Design review of a minibinder against a bacterial acyl-CoA thioester hydrolase

The target is a bacterial acyl-CoA thioester hydrolase, or possibly one domain of it.

Target sequence: MPGGGERHFSAFEVTASDIDHMGHVNNTVYLRWIQDAVTAFWKQHAPGEAVRSIAWVALKHEISYRSPAFLDERVDVQMLIDRYVGARAYFDATIRRGETVLAEVKSVWCSVDVSSLRPVRLAREIRASILGGSKATA

Starting binder: MTEEEFLRLVRELAKRAVRNRNVVSVEASSDGSVRVVFEKDGKYYVFSVITGGRRKNSERLLKAAFELQEEFEKEEF

The two are predicted to dock like this:
């Protein structure tokens, strides 16, 4: 299997609180959608004990804004982990409205043990789950 | 700690970490996860932590997160 995990999909509805005085979604809301998508991804792929014991710290977001989003629209976030090195996960994500790309995101996140507050490398089974190793057949 | 106390702590930590930047938003969830967005020279920066429900350790975790982000930035030079 080539490197990279299975794609994860999240959907969000644009509400009035997301809209700035210019009539479109505040750019900071895109960052909230990314964090919510990463949270959902983690909860889907990690056992409950890991969800409670591991925190994720964003080290960097690179965001390319392509098009605005507007009230009452539904946006889809498609994301995957490109690679996991040491205690760091490299995420790729695309935010869309239908076929229109609204933003492209690259992020680096560090897995941190909540008790020690130090970076921690995920257990092998969890790494396999988030990287799609369980889908590898070669 | 209460949600209000937690947000105040996050704002104080963010001010120390960003110095000459404006905090644009601070959001927290009931599970203690946090997102702080700040602006410098027309660019947005973010501190994000996903904690999974460990709010009472959040101050120490946020301090560690700011340190990790700072260390990462130094590696990029």
């Amino acid at each position: 299997m080539p490197g990279g995990g299975e794609r994860h999909f999240s959907a969000f509805e644009v509400t009035a609180s997301d809209i700035d005085h210019m009539g479109h979604v505040n750019n900071t809301v895109y960052l909230r959608w990314i964090q919510d998508a990463v949270t959902a991804f983690w909860k889907q792929h990690a056992p409950g004990e890991a969800v409670r014991s591991i925190a994720w710290v964003a080290l960097k977001h690179e965001i390319s804004y392509r098009s605005p989003a507007f009230l009452d629209e539904r946006v889809d976030v498609q994301m995957l982990i490109d690679r996991y090195v040491g205690a760091r996960a490299y995420f790729d994500a695309t935010i869309r409205r239908g076929e229109t790309v609204l933003a492209e995101v690259k992020s680096v996140w560090c897995s941190v043990d909540v008790s020690s507050l130090r970076p921690v490398r995920l257990a092998r089974e969890i790494r396999a789950s988030i990287l799609g190793g369980s889908k590898a057949t070669a | 700690m209460t949600e209000e106390e937690f947000l105040r702590l996050v704002r104080e930590l963010a001010k120390r970490a960003v110095r000459n930047r404006n905090v644009v938003s601070v959001e927290a969830s009931s599970d203690g996860s946090v997102r702080v967005v700040f602006e410098k020279d027309g660019k947005y920066y973010v501190f994000s932590v996903i904690t999974g429900g460990r709010r009472k350790n959040s101050e120490r975790l946020l301090k560690a997160a700011f340190e990790l982000q700072e260390e990462f930035e130094k590696e990029e030079f």

All structures and binding effects described here are computed predictions, and none has been measured.

Trial 1. The starting binder, the first incumbent, receives I50->E in strand 3 and L68->Y in helix 2, and ranks far worse. Binder I50 lies against target Q35, V38, T39 and W109, while binder L68 meets target P119. The variant cannot be placed reliably on the target. A carboxylate probably suits the largely nonpolar site of I50 poorly, though the bulky tyrosine may also contribute.

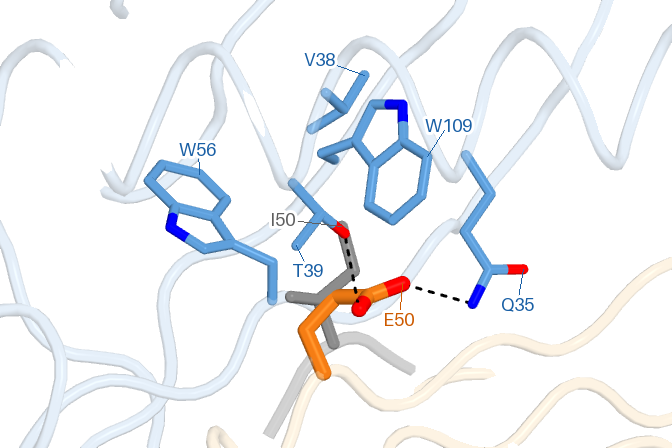
Binder I50->E, with the old side chain gray, the new one orange, and target Q35, V38, T39, W56 and W109 blue. Throughout, dashed lines are the polar contacts of just the one model drawn; the text follows the consensus of the predictions, so the two can differ.

Trial 2. R35->K in strand 2 and L68->M are together predicted to be tolerated, ranking about level with the incumbent, which stays. Binder K35 keeps the arginine's contacts with target L31 and R32 but drops target Q35. Binder M68 retains target P119 and also reaches V112 and R118. Both replacements preserve chemical character, which may explain the even result.

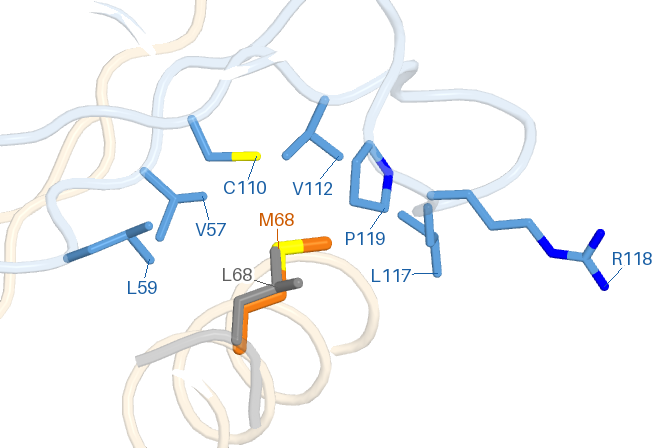
Binder L68->M among target V57, L59, V112, R118 and P119.

Trial 3. E27->Y in strand 1 with E75->Y in helix 2 is predicted to weaken binding greatly. In the incumbent, these glutamates form salt bridges with target R32 and R88, respectively. Neutral tyrosines cannot replace that charge pairing, a plausible reason why no dependable complex emerges.

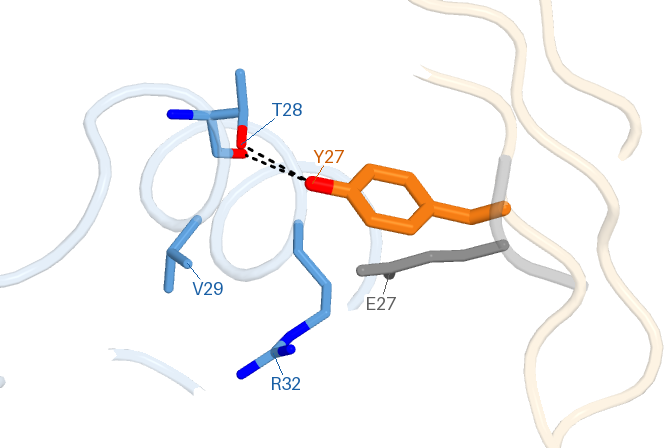
Binder E27->Y beside target T28, V29 and R32.

Trial 4. The loop replacement G52->E, together with E76->D in helix 2, is predicted to strengthen binding, and both pass into the new incumbent. Binder G52 only grazes target V51 and R52, whereas E52 rests against target V51 and K43 and forms a salt bridge with the lysine. The shorter binder D76 gives up a salt bridge to target K60, and binder Q69 loses contact with target L59. The loop's gains may outweigh these losses, but neither replacement is tested alone.

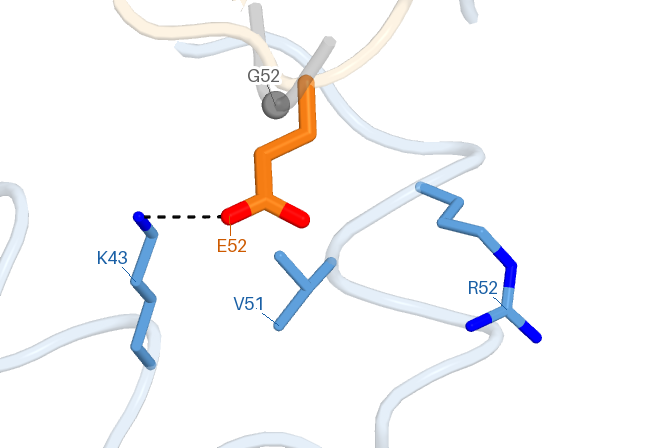
Binder G52->E with target K43, V51 and R52.

Trial 5. With E52->M in the loop and A65->V in helix 2, the design is far inferior by the score. Methionine cannot keep the salt bridge from binder E52 to target K43, and valine adds bulk where binder A65 already touches target V57. Lost charge or crowding could be responsible, but there is no trustworthy pose to inspect.

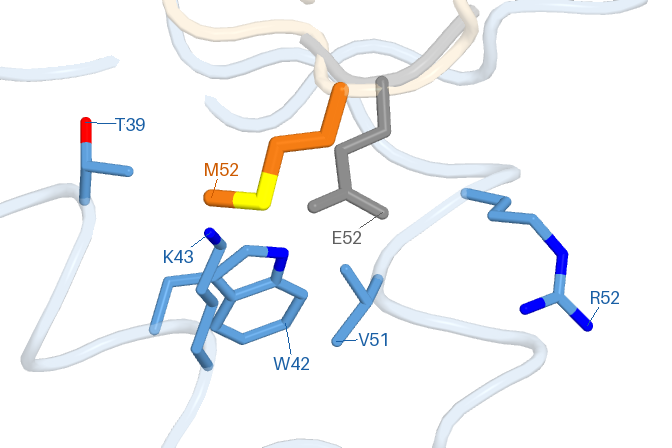
Binder E52->M near target W42, K43, V51 and R52.

Trial 6. Combining R35->H and L68->N is predicted to be severely damaging. Binder R35 contacts target R32 and Q35, despite the like charge of R32, and binder L68 covers target P119. The variant's placement is uncertain. Both new side chains depart further from the originals than those of trial 2, and polar asparagine seems a poor partner for a proline ring.

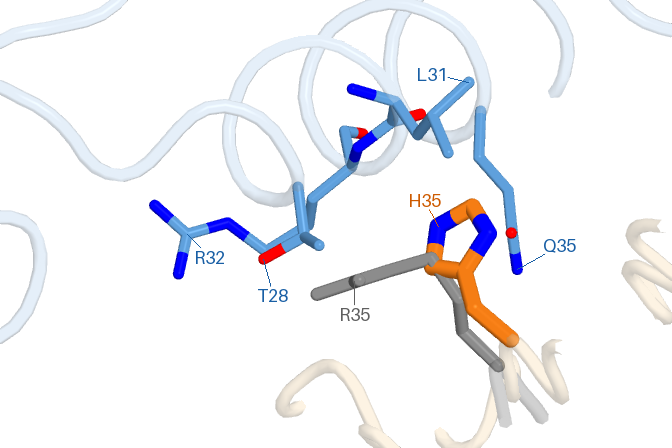
Binder R35->H facing target T28, L31, R32 and Q35.

Trial 7. V37->S in strand 2 and A64->G in helix 2 yield a design that ranks far worse. Binder V37 leans on target T28, and binder A64 just brushes target L117; the new contacts cannot be assigned. Serine favors strands less than valine does and glycine tends to loosen helices, so the cost may lie partly in the binder's own fold.

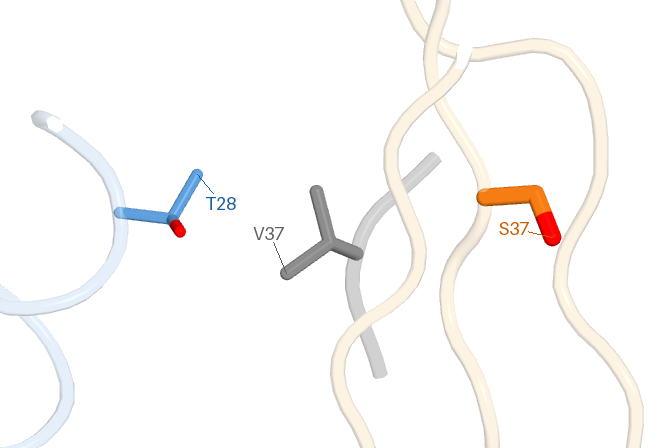
Binder V37->S beside target T28, with the variant laid onto the incumbent's pose.

Trial 8. R35->V with I50->L is predicted to weaken binding. Binder V35 still touches target Q35 but no longer reaches target R32. Binder L50 preserves the isoleucine's contacts, including the backbone hydrogen bond to target W56, and adds packing against that residue. The lost R32 contact or leucine's different branching may matter, though the contacts do not settle it.

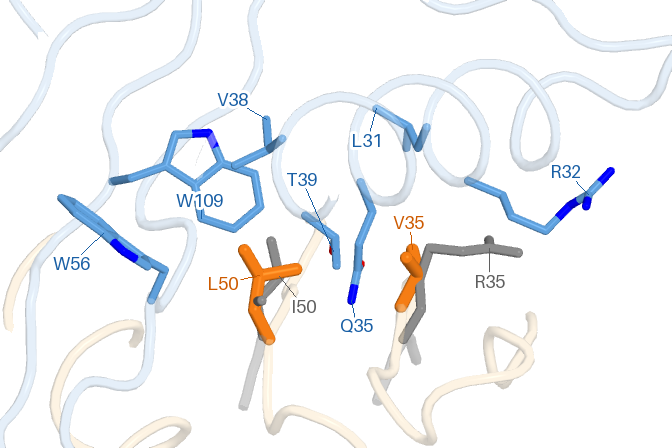
Binder I50->L and R35->V with target R32, Q35, V38, T39, W56 and W109.

Trial 9. V37->S, V46->I in strand 3 and L61->I in helix 2 are jointly predicted to be very damaging. In the incumbent, V37 meets target T28, V46 meets target L31, and L61 lies against target A55 and L117. No credible bound arrangement is found. Serine 37 is shared with trial 7 and is therefore suspect, but either isoleucine could also fit poorly.

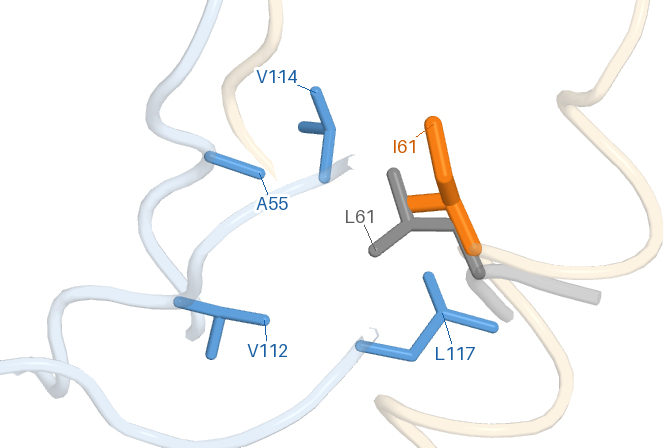
Binder L61->I among target A55, V112, V114 and L117.

Trial 10. A variant carrying V34->T in strand 2, V49->Y in strand 3 and F72->W in helix 2 ranks far worse. Beforehand, the backbone of binder V34 hydrogen-bonds to target Q35, binder V49 hardly meets the target, and binder F72 sits against target L59, K60, R88 and V108. The larger aromatic rings may lack room, though the predicted complex is too uncertain to show this.

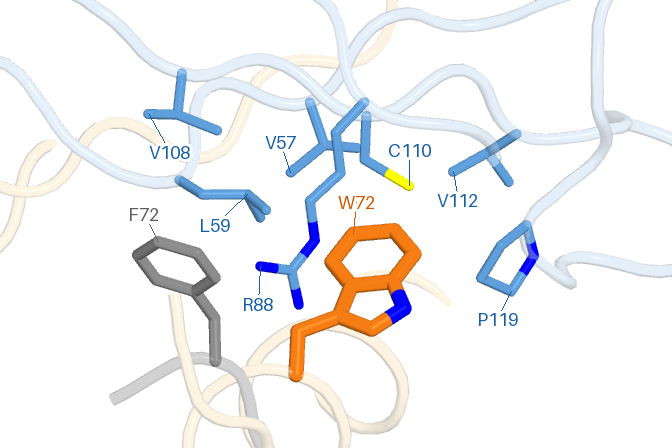
Binder F72->W with target L59, R88, V108 and C110.

Trial 11. S33->T in strand 2, with S48->Q and V49->L in strand 3, is predicted to be advantageous, and all three enter the incumbent. Binder Q48 keeps the serine's contacts with target Q35, A58 and W109, and adds hydrogen bonds to target H61 and the backbone of target L31. Binder T33 now packs against target Q35, to which the backbone of binder L49 hydrogen-bonds. Elsewhere, binder I50 gains packing with target W56 and binder L68 with target V57, while binder E52 and F72 lose packing with target K43 and V108, respectively. Glutamine's longer polar reach is an appealing explanation, but its share is not isolated.

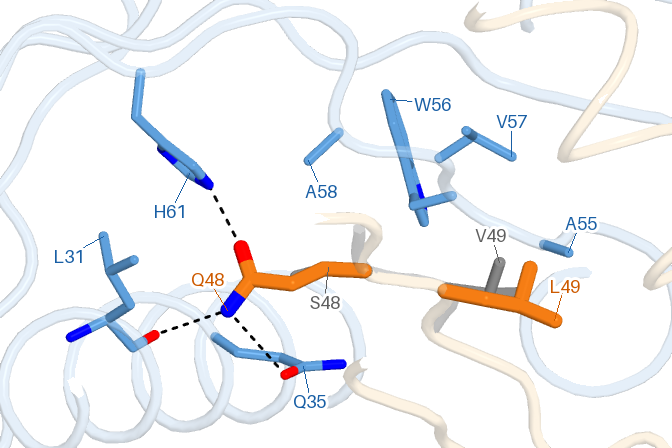
Binder S48->Q and V49->L with target L31, Q35, W56, A58 and H61.

Trial 12. S29->K in strand 1, R35->N and F72->Y make the design far inferior by the score. Binder K29 gains a salt bridge to target D36, binder N35 hydrogen-bonds to the same aspartate, and binder Y72 keeps the phenylalanine's neighbors. However, target Q35 loses its hydrogen bond with binder Q48 and its packing with binder T33. Those contacts may be worth more than the additions.

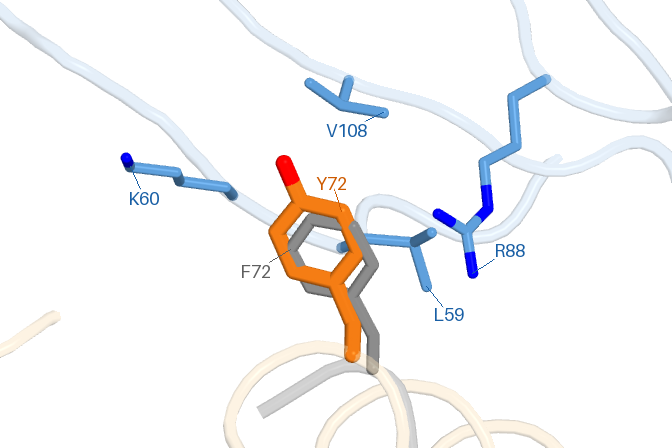
Binder F72->Y against target L59, K60, R88 and V108.

Trial 13. R35->N, Y44->L in strand 3 and A64->V are predicted to weaken binding sharply. Binder N35 only skims target R32, where arginine packed, and binder L44 makes little contact. Binder V64 gains packing with target L117, but binder L68 loses target V57 and L59, and binder Q48 loses its hydrogen bond to target Q35. The larger valine may shift helix 2.

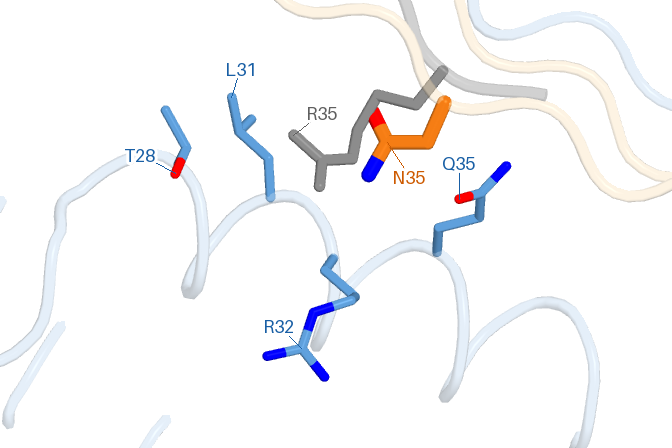
Binder R35->N near target T28, L31, R32 and Q35.

Trial 14. The pair E27->M and L49->A ranks far worse. Binder E27 by now scarcely touches target R32, and binder L49 bonds to target Q35 through its backbone, which alanine also has. These contacts do not explain why the variant lacks a reliable pose. Leucine may help support strand 3 within the binder.

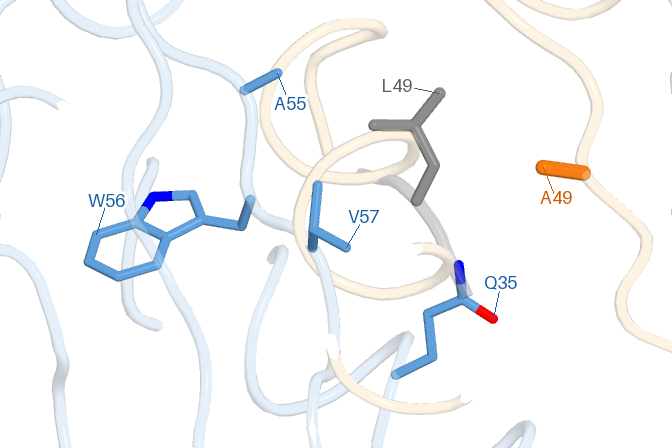
Binder L49->A, laid onto the incumbent's pose, with target Q35, A55, W56 and V57.

Trial 15. R35->N and A64->V, with Y44 left intact, are predicted to be strongly damaging. Binder N35 holds no consistent contact, binder V64 meets target L117, and binder L68 comes away from target V57, L59 and C110. Y44->L is thus not needed for a drop like that of trial 13. The repeated loss around L68 fits a displaced helix, although asparagine 35 could equally be responsible.

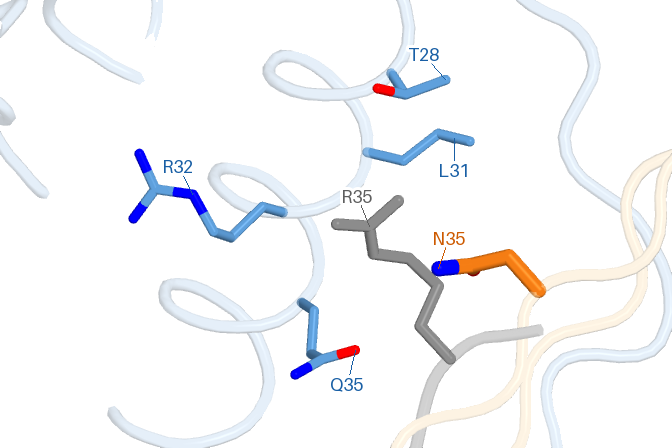
Binder R35->N with target T28, L31, R32 and Q35 around it.

Trial 16. Q48->S together with the loop replacement T51->V is far inferior by the score. Serine is probably too short for the bonds that binder Q48 makes to target L31 and H61, while binder T51 only brushes target A55 and V114. No convincing pose results. Earlier incumbents dock with S48, so the valine or the changed surroundings probably contribute.

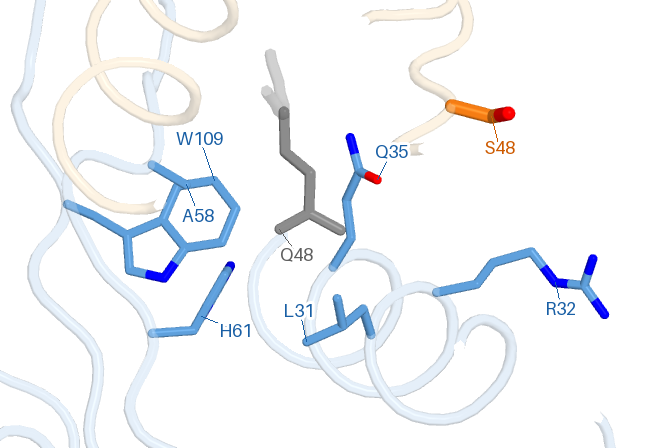
Binder Q48->S, laid onto the incumbent's pose, among target L31, Q35, A58, H61 and W109.

Trial 17. L49->V with F72->I is predicted to weaken binding greatly. Binder L49 makes a backbone hydrogen bond to target Q35, and binder F72 spans target L59, K60 and R88; the variant's contacts are unresolved. Since earlier incumbents accommodate V49, loss of the broad aromatic ring is the likelier cause, though it is not tested separately.

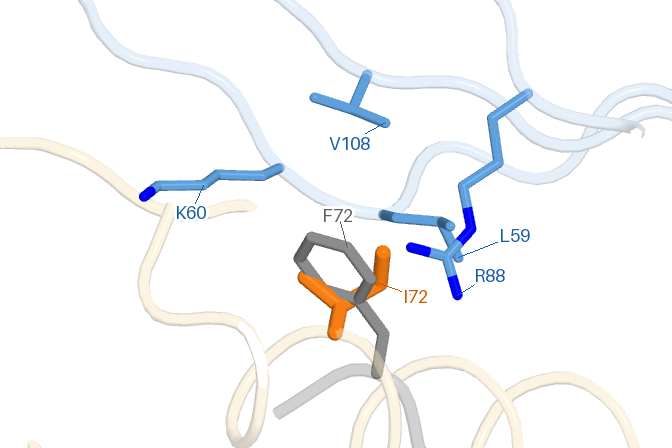
Binder F72->I beside target L59, K60, R88 and V108.

The best design overall is the incumbent from trial 11, carrying S33->T, S48->Q, V49->L, G52->E and E76->D. It ranks far better than the start, and its interface is predicted with confidence.

Final binder: MTEEEFLRLVRELAKRAVRNRNVVSVEASSDGTVRVVFEKDGKYYVFQLITEGRRKNSERLLKAAFELQEEFEKEDF

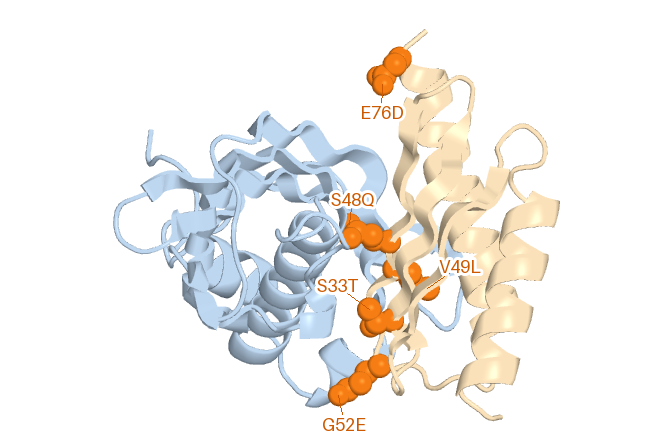
The whole final complex, with the target pale blue, the binder pale orange and the side chains that differ from the start as orange spheres.

The predictions favor a binder whose strand 3 pairs with the target's backbone at W56 and A58. Along that strand, they favor glutamine at binder position 48 to reach target L31, Q35 and H61, leucine at 49, and isoleucine at 50 against target V38, T39 and W109. Target Q35 is a hub, also engaged by binder T33 and the backbones of binder V34 and L49. Long basic side chains appear to suit binder position 35 despite nearby target R32. Glutamate is favored in the loop at 52, although in the final model it rests on target V51 without the earlier salt bridge.

On helix 2, the favored face is largely nonpolar: binder L61 against target A55 and L117, small alanines at 64 and 65, leucine or perhaps methionine at 68 by target P119, and phenylalanine at 72 across target L59, K60 and R88. Binder E75 adds a salt bridge to target R88.

The predictions disfavor designs with a charge at binder position 50, shorter side chains at 35, serine at 37, asparagine at 68, or substitutes for A64 and F72. Every trial combines replacements, so these single-position preferences remain inferences. Added peripheral contacts do not rescue designs that also lose contacts at target Q35 or around binder L68.